Biochemist: The target is small, acid-soluble spore protein H from Bacillales.

Target sequence: MCCQMNKQRAQQIAVSPVMAHVTFNNQPIYIQHVDETNGTARIYPIDQPENELEVSLNELHELI

Starting minibinder sequence: SEEEADELIEEMERAFEEAREKVESAPPEVVLQELWALAKMFEREIAKLGSEEDRRRVDRARRRLFSEVYLAIKAEAARRAQQ

This is the structural model for those sequences.
Amino acid sequence: MCCQMNKQRAQQIAVSPVMAHVTFNNQPIYIQHVDETNGTARIYPIDQPENELEVSLNELHELI
Amino acid sequence: SEEEADELIEEMERAFEEAREKVESAPPEVVLQELWALAKMFEREIAKLGSEEDRRRVDRARRRLFSEVYLAIKAEAARRAQQ
Repeated sequence: MCCQMNKQRAQQIAVSPVMAHVTFNNQPIYIQHVDETNGTARIYPIDQPENELEVSLNELHELI
Repeated sequence: SEEEADELIEEMERAFEEAREKVESAPPEVVLQELWALAKMFEREIAKLGSEEDRRRVDRARRRLFSEVYLAIKAEAARRAQQ
């Protein structure tokens, strides 16, 4: 089951040592930084960490 | 300093290798959680480096080390599912 990302959950995921499964376009990604003011995050595919993107939080989904 | 960054990379290499060694013997979710915790711990250590170039260099190494173990976990989980 997927839940669309909100600012508070994204920030929690970005700093917590507890693993969360987050996807962008159905790809597993790592959240590097969250910009709460703009509602965006810097992310990268876990298997391609050099491919960093800045995306809107509403494009991120958490697998529960 | 550059020396501090080098020492942190060596520390990360050892820690991620220890996690890598568990991949074939532990449940995938246990190793994934350990991998995640290591990443967050080293992010805090990286932030303590004074030079932005040193922080970027060590963070690139952290991302690569993380990715390598993550992929090994996924490969092992797939092998187990075929049994």

Structural biologist: Every structure and binding outcome we discuss is a computational prediction, not a measurement.

Biochemist: What happens with Q33V and L71N in the binder?

Structural biologist: That mutant scores far below the start, which remains our working design. The binder's Gln33 hydrogen-bonds to the backbone of target Pro17 and Met19, which a valine side chain cannot do. Binder Leu71 rests against target Asp47, whereas asparagine only grazes it. Either loss could contribute.

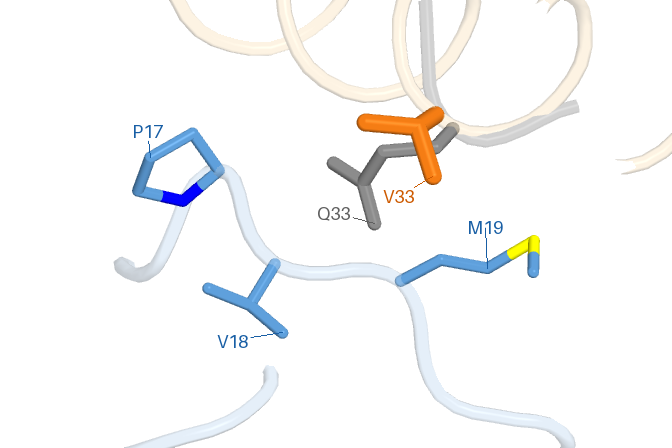
Q33V, with the old side chain gray, the new one orange, and target Pro17, Val18 and Met19 blue. Dashes in these pictures mark polar contacts in a single prediction; some don't hold up in repeat predictions, and the text doesn't count them.

Biochemist: How about L32A with L71H?

Structural biologist: This mutant is less likely to bind than the working design, by the model. Binder Ala32 still meets target Met19, and His71 trades packing against target Asp47 for a hydrogen bond. Binder Ser67 also loses its packing against target Pro49. Reduced nonpolar contact may outweigh the new bond.

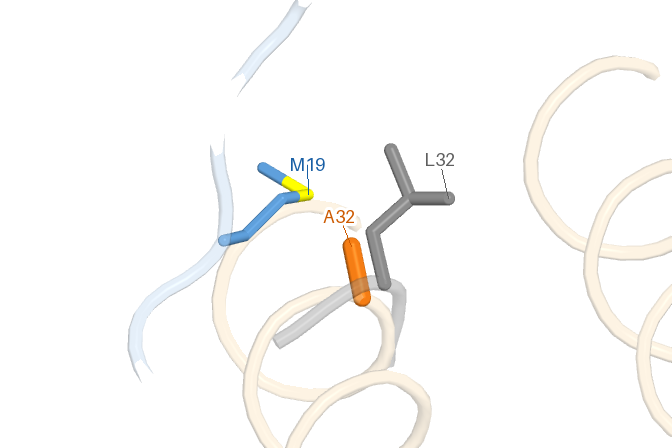
L32A beside target Met19.

Biochemist: And A37G with F66V?

Structural biologist: It scores about level with the working design, so neither change is kept. Binder position 37 only brushes target Pro17 either way. Binder Phe66 lies against target Tyr30 and Ile46, while valine scarcely reaches Ile46. New hydrogen bonds, including one from binder Lys40 to the target's Ile13 backbone, may compensate.

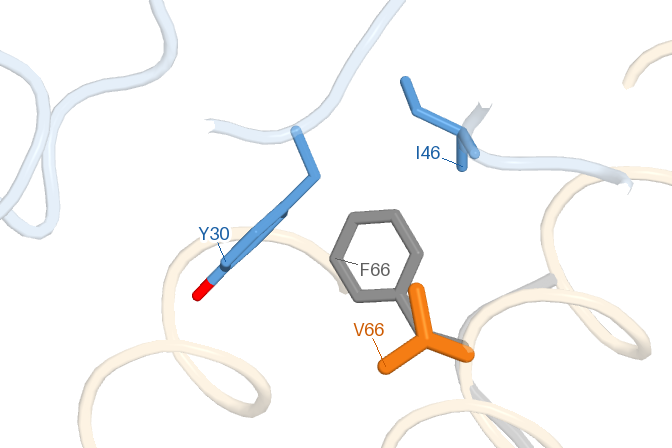
F66V with target Tyr30 and Ile46.

Biochemist: What do E43I and Y70F do?

Structural biologist: Together they are computed to be strongly unfavorable. In the working design, Glu43 hydrogen-bonds to target Tyr30 and packs against it, while Tyr70 leans on target Ile46. The mutant cannot be placed reliably on the target, so there are no new contacts to explain the drop.

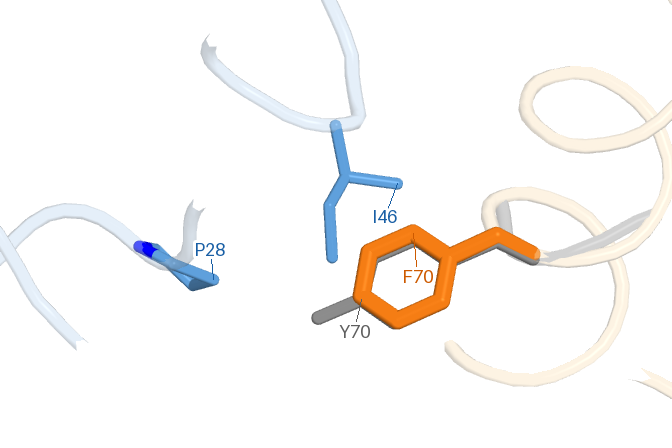
Y70F overlaid on the working design's pose, with target Pro28 and Ile46.

Biochemist: What about E29P and R62W?

Structural biologist: The mutant scores far below the working design. Binder Arg62 hydrogen-bonds to target Gln32 and Tyr44; tryptophan instead packs against target Tyr30 and Tyr44. Binder Glu29 has little contact to lose, but proline could disturb the second helix, where it sits. Either change might be responsible.

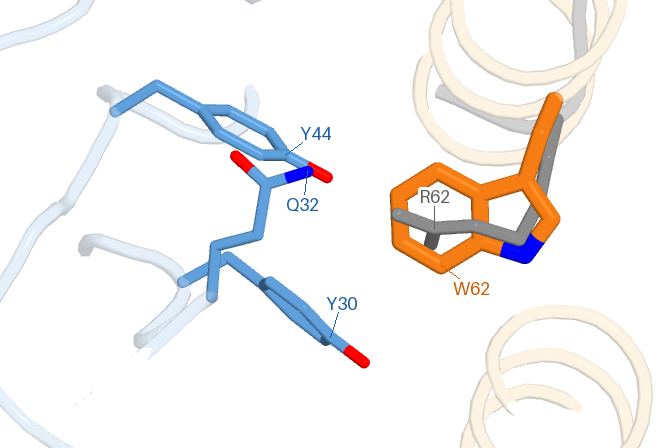
R62W among target Tyr30, Gln32 and Tyr44.

Biochemist: How does K40I with R63I fare?

Structural biologist: By the model, it is much less likely to bind, and no dependable arrangement emerges. Binder Lys40 normally hydrogen-bonds to the target's Ala14 backbone and Tyr30. Binder Arg63 forms a salt bridge with target Glu52 and hydrogen-bonds to target Gln32 and the Pro49 backbone. Isoleucine side chains offer none of that polar chemistry.

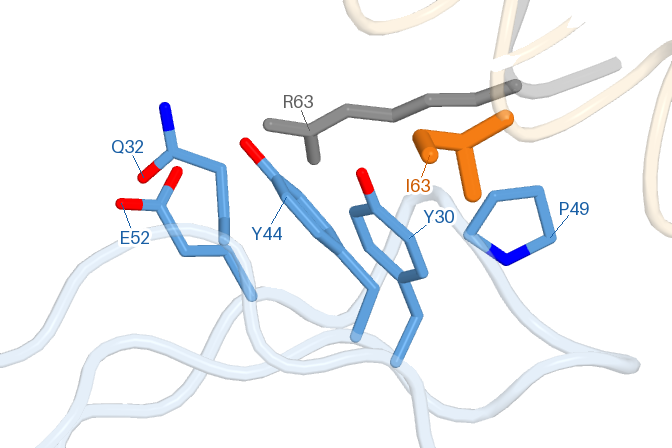
R63I with target Tyr30, Gln32, Tyr44, Pro49 and Glu52.

Biochemist: And E43F with L71V?

Structural biologist: This pair is computed to be highly unfavorable. It puts a bulky ring where binder Glu43 meets target Tyr30 and shortens the side chain against target Asp47. Crowding is conceivable, but the mutant's placement is too uncertain to tell.

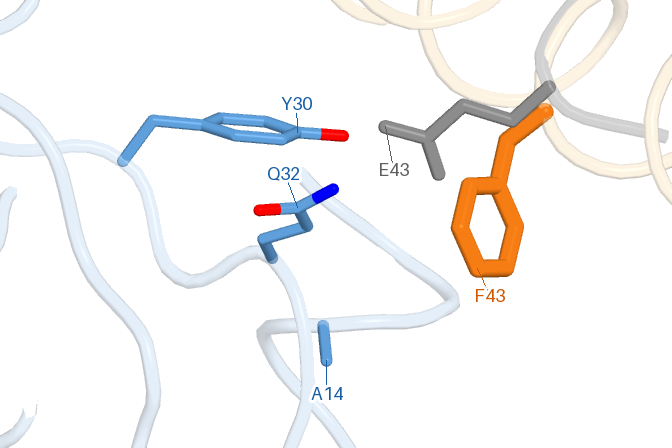
E43F near target Ala14, Tyr30 and Gln32.

Biochemist: What comes of E29D and A39S?

Structural biologist: This mutant scores above the working design and replaces it, so both changes carry forward. Binder Ser39, in the second helix, keeps alanine's packing against target Tyr30 and adds a hydrogen bond to it. That tyrosine also gains a bond from binder Arg62 and loses the one from binder Lys40. Binder Asp29 makes no lasting contact. The small hydroxyl side chain plausibly suits Tyr30, although its effect is not isolated.

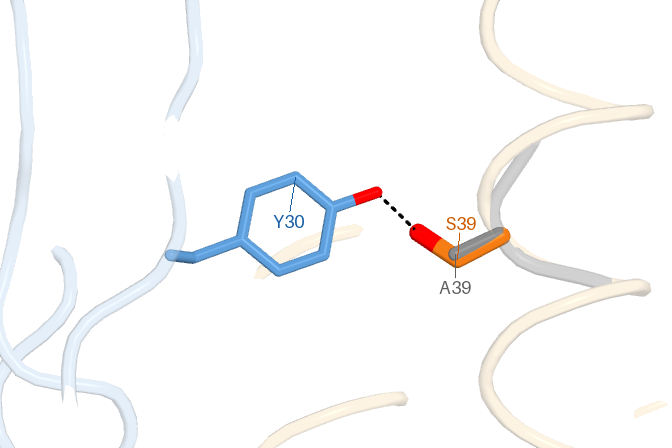
A39S beside target Tyr30.

Biochemist: From there, what about L32A with F66Q?

Structural biologist: It scores below the new working design. Binder Ala32 still touches target Met19. Binder Gln66 keeps contact with target Tyr30 and hydrogen-bonds to target Tyr44, but gives up packing against Ile46. Binder Arg62 and Arg63 also lose their bonds to target Gln32, so the cost may be spread around.

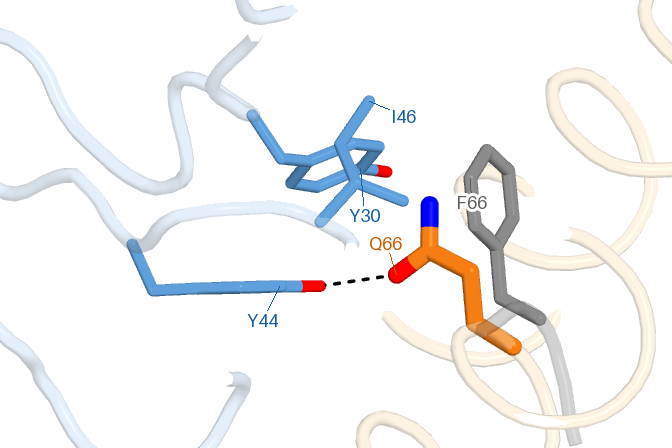
F66Q with target Tyr30, Tyr44 and Ile46.

Biochemist: And Q33V with R62F?

Structural biologist: That mutant is far less likely to bind, by the model. Binder Val33 again loses the bonds to the target backbone. Binder Phe62 lies against target Tyr30 but cannot reproduce arginine's hydrogen bonds to target Tyr30, Gln32 and Tyr44. Nonpolar contact seems a poor substitute for these bonds taken together.

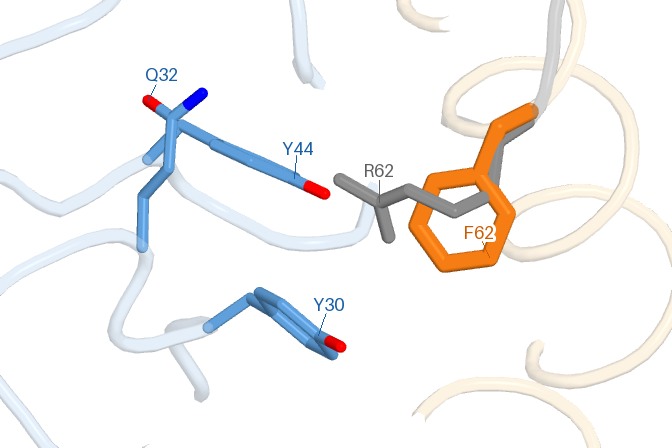
R62F with target Tyr30, Gln32 and Tyr44.

Biochemist: How do K40L and L71Q turn out?

Structural biologist: They are computed to be unfavorable. Binder Leu40 settles against target Val15, Ser16 and Pro17, but lacks lysine's hydrogen bond to the Ala14 backbone. Binder Gln71 hardly reaches target Asp47, and binder Trp36 loses its packing against target Tyr30. A new bond from binder Arg44 to the target's Val15 backbone apparently does not make up the difference.

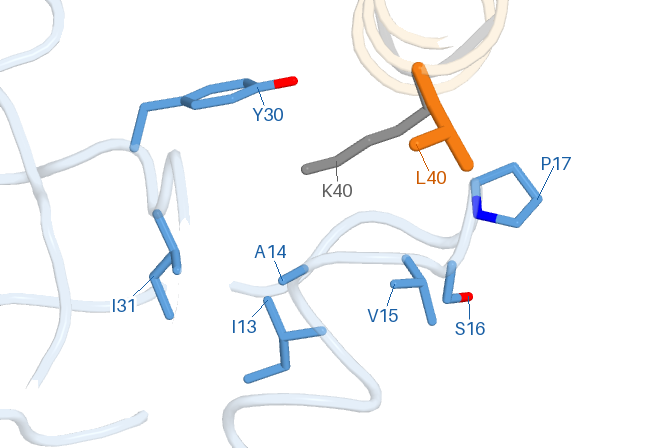
K40L alongside target Ile13 through Pro17, Tyr30 and Ile31.

Biochemist: What about A37Q with E43L?

Structural biologist: The mutant is about as likely to bind as the working design, by the model, and is not kept. Binder Gln37 gains packing against target Pro17. Binder Leu43 still contacts target Tyr30, without glutamate's hydrogen bond. That bond may be dispensable, or offset by new ones from binder Lys40 to the target backbone.

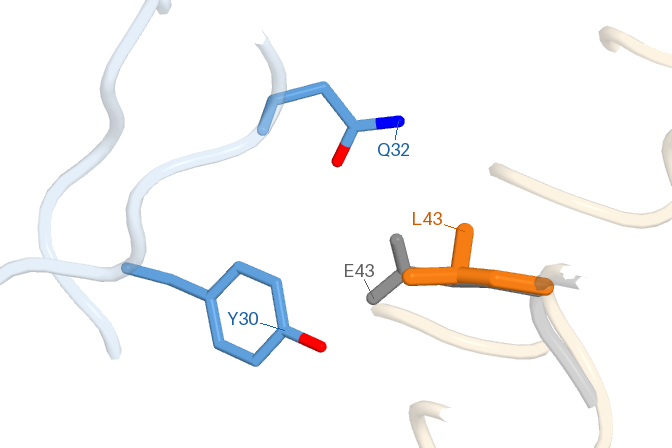
E43L beside target Tyr30 and Gln32.

Biochemist: And E43D with R62D?

Structural biologist: This one scores far below the working design. Binder Asp43 preserves the hydrogen bond to target Tyr30, but binder Asp62 has no stable contact. Replacing a long, positive hydrogen-bond donor with a short acid is the likelier cause, though the changes come together.

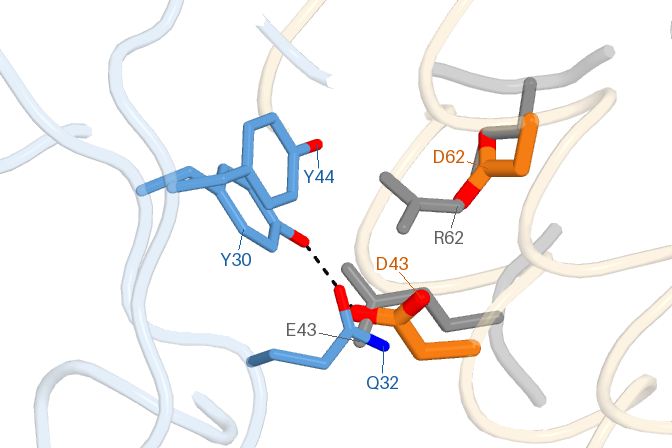
E43D and R62D with target Tyr30, Gln32 and Tyr44.

Biochemist: What happens with K40R and R63A?

Structural biologist: The combination is computed to be very unfavorable, with no trustworthy bound structure. Binder position 40 stays positive, but Ala63 cannot supply arginine's salt bridge to target Glu52 and offers little to pack against target Tyr44 and Pro49. That suggests Arg63 matters, without clearing K40R.

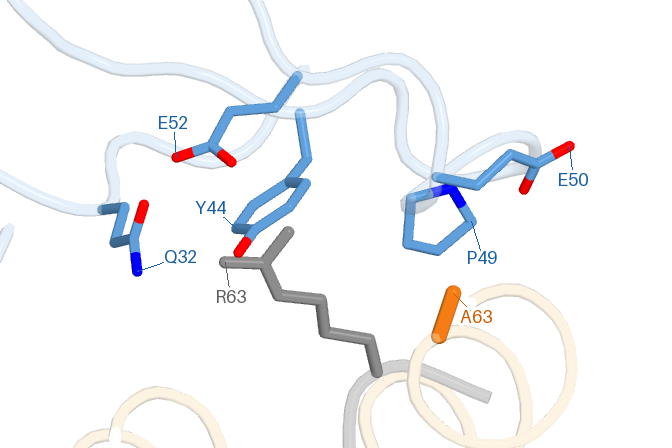
R63A with target Gln32, Tyr44, Pro49, Glu50 and Glu52.

Biochemist: How about K40I with R63L?

Structural biologist: By the model, that mutant is much less likely to bind, and its position on the target is unresolved. These hydrocarbon side chains cannot make Lys40's bond to the target's Ala14 backbone or Arg63's salt bridge to target Glu52. Bulk alone appears insufficient for this pair of binder positions.

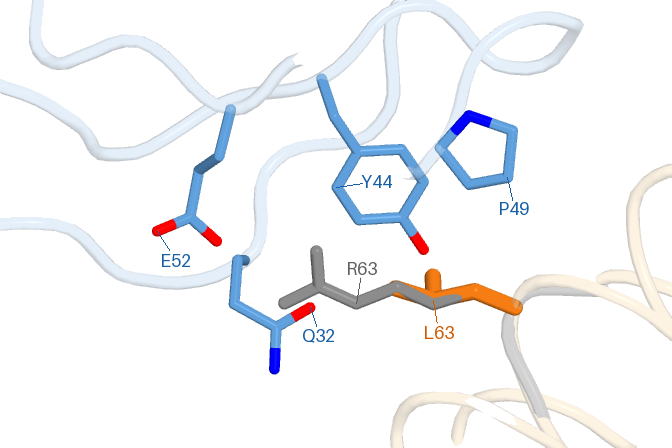
R63L overlaid on the working design's pose, with target Gln32, Tyr44, Pro49 and Glu52.

Biochemist: What do D59E and S67G give?

Structural biologist: The mutant scores far below the working design. Binder Glu59 reaches target Gln32 with a hydrogen bond, where aspartate only skims it. However, binder Gly67 loses serine's bond to the target's Ile46 backbone and its packing against Pro49. Glycine's flexibility may also loosen the binder's third helix.

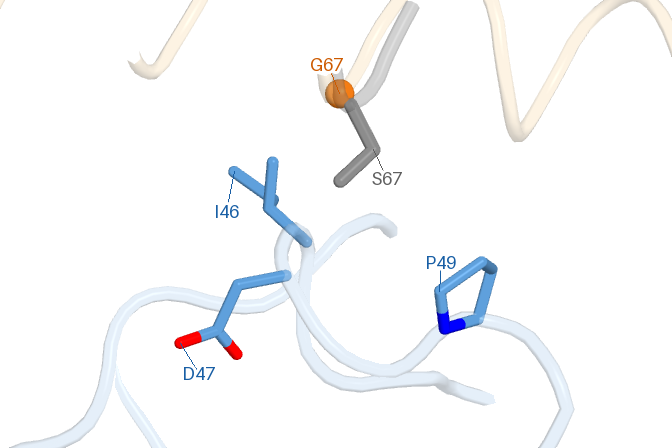
S67G near target Ile46, Asp47 and Pro49.

Biochemist: And E43Q with R62Y?

Structural biologist: These changes are computed to be strongly unfavorable. Both original binder residues hydrogen-bond to target Tyr30, and Arg62 also reaches target Gln32 and Tyr44. A rigid tyrosine may be unable to span those partners, but the predicted complex is too uncertain to show it.

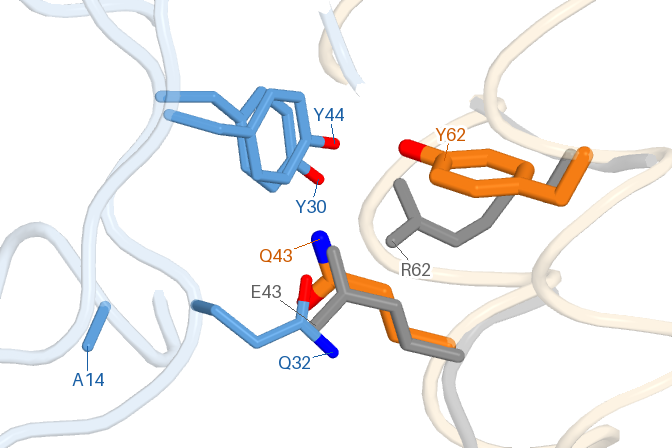
E43Q and R62Y overlaid on the working design's pose, with target Ala14, Tyr30, Gln32 and Tyr44.

Biochemist: What about W36Y with E43A?

Structural biologist: This mutant is more likely to bind, by the model, and becomes the working design. Binder Tyr36 keeps tryptophan's packing against target Met19 and Tyr30, though not Pro17, while binder Ala43 makes no persistent contact. Binder Lys40 now bonds to the target backbone at Ile13 and Ser16 instead of Ala14, and binder Arg62 loses its bond to target Tyr44. Smaller side chains may let the second helix settle differently, but neither change can be credited alone.

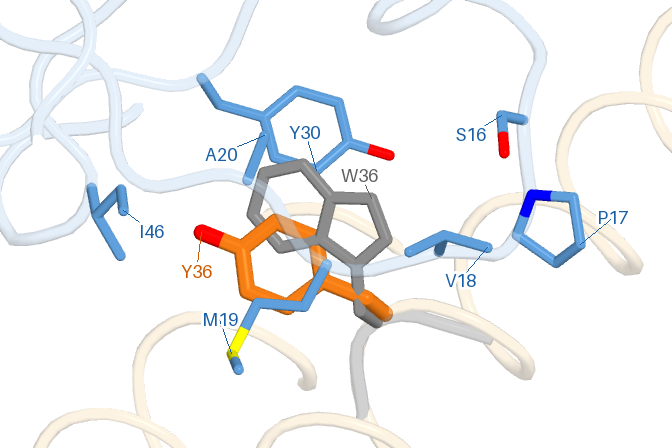
W36Y with target Ser16 through Ala20, Tyr30 and Ile46.

Biochemist: How do S1G and V69T fare?

Structural biologist: The mutant scores far below the working design. Neither binder position holds a contact with the target, before or after. Binder Ser39 loses packing against target Tyr30 and binder Lys40 regains its bond to target Ala14, but these shifts do not explain so large a drop.

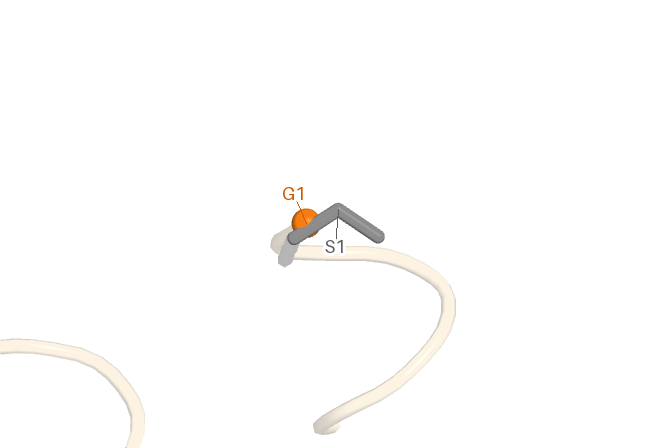
S1G, with no target residue close enough to be drawn.

Biochemist: Which design comes out best overall?

Structural biologist: The one carrying E29D, W36Y, A39S and E43A. It scores above the start, and its interface is predicted with confidence.

Final sequence: SEEEADELIEEMERAFEEAREKVESAPPDVVLQELYALSKMFAREIAKLGSEEDRRRVDRARRRLFSEVYLAIKAEAARRAQQ

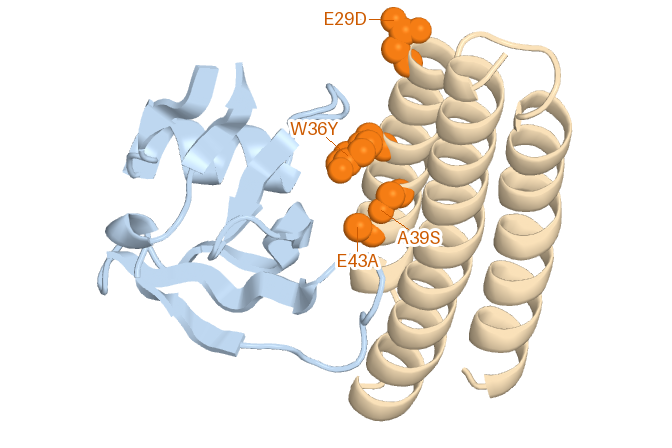
The whole final complex, with the target pale blue, the binder pale orange and the side chains that differ from the start as orange spheres.

Biochemist: So what does this target want from a binder?

Structural biologist: The predictions favor two helices that surround target Tyr30 and hydrogen-bond to nearby backbone. On the binder's second helix, that means long polar donors, Gln33 and Lys40, for the target backbone from Ile13 to Met19. Binder Leu32 covers target Met19, an aromatic Tyr36 spans target Met19 and Tyr30, and a small, polar Ser39 bonds to that tyrosine. Binder position 43 need not be acidic, since alanine serves alongside Tyr36.

On the third helix, they favor Arg62 for target Tyr30 and Gln32, Arg63 for target Tyr44, Pro49 and Glu52, and Ser67 for the target's Ile46 backbone. Binder Phe66, Tyr70 and Leu71 add packing around target Tyr30, Ile46 and Asp47, although valine at 66 is tolerated alongside A37G.

They disfavor replacing either arginine, putting hydrophobic residues at binder positions 33 or 40, trimming Leu32, exchanging Leu71, or introducing proline at 29 or glycine at 67. Every mutant carries paired changes, so each of these preferences remains an inference.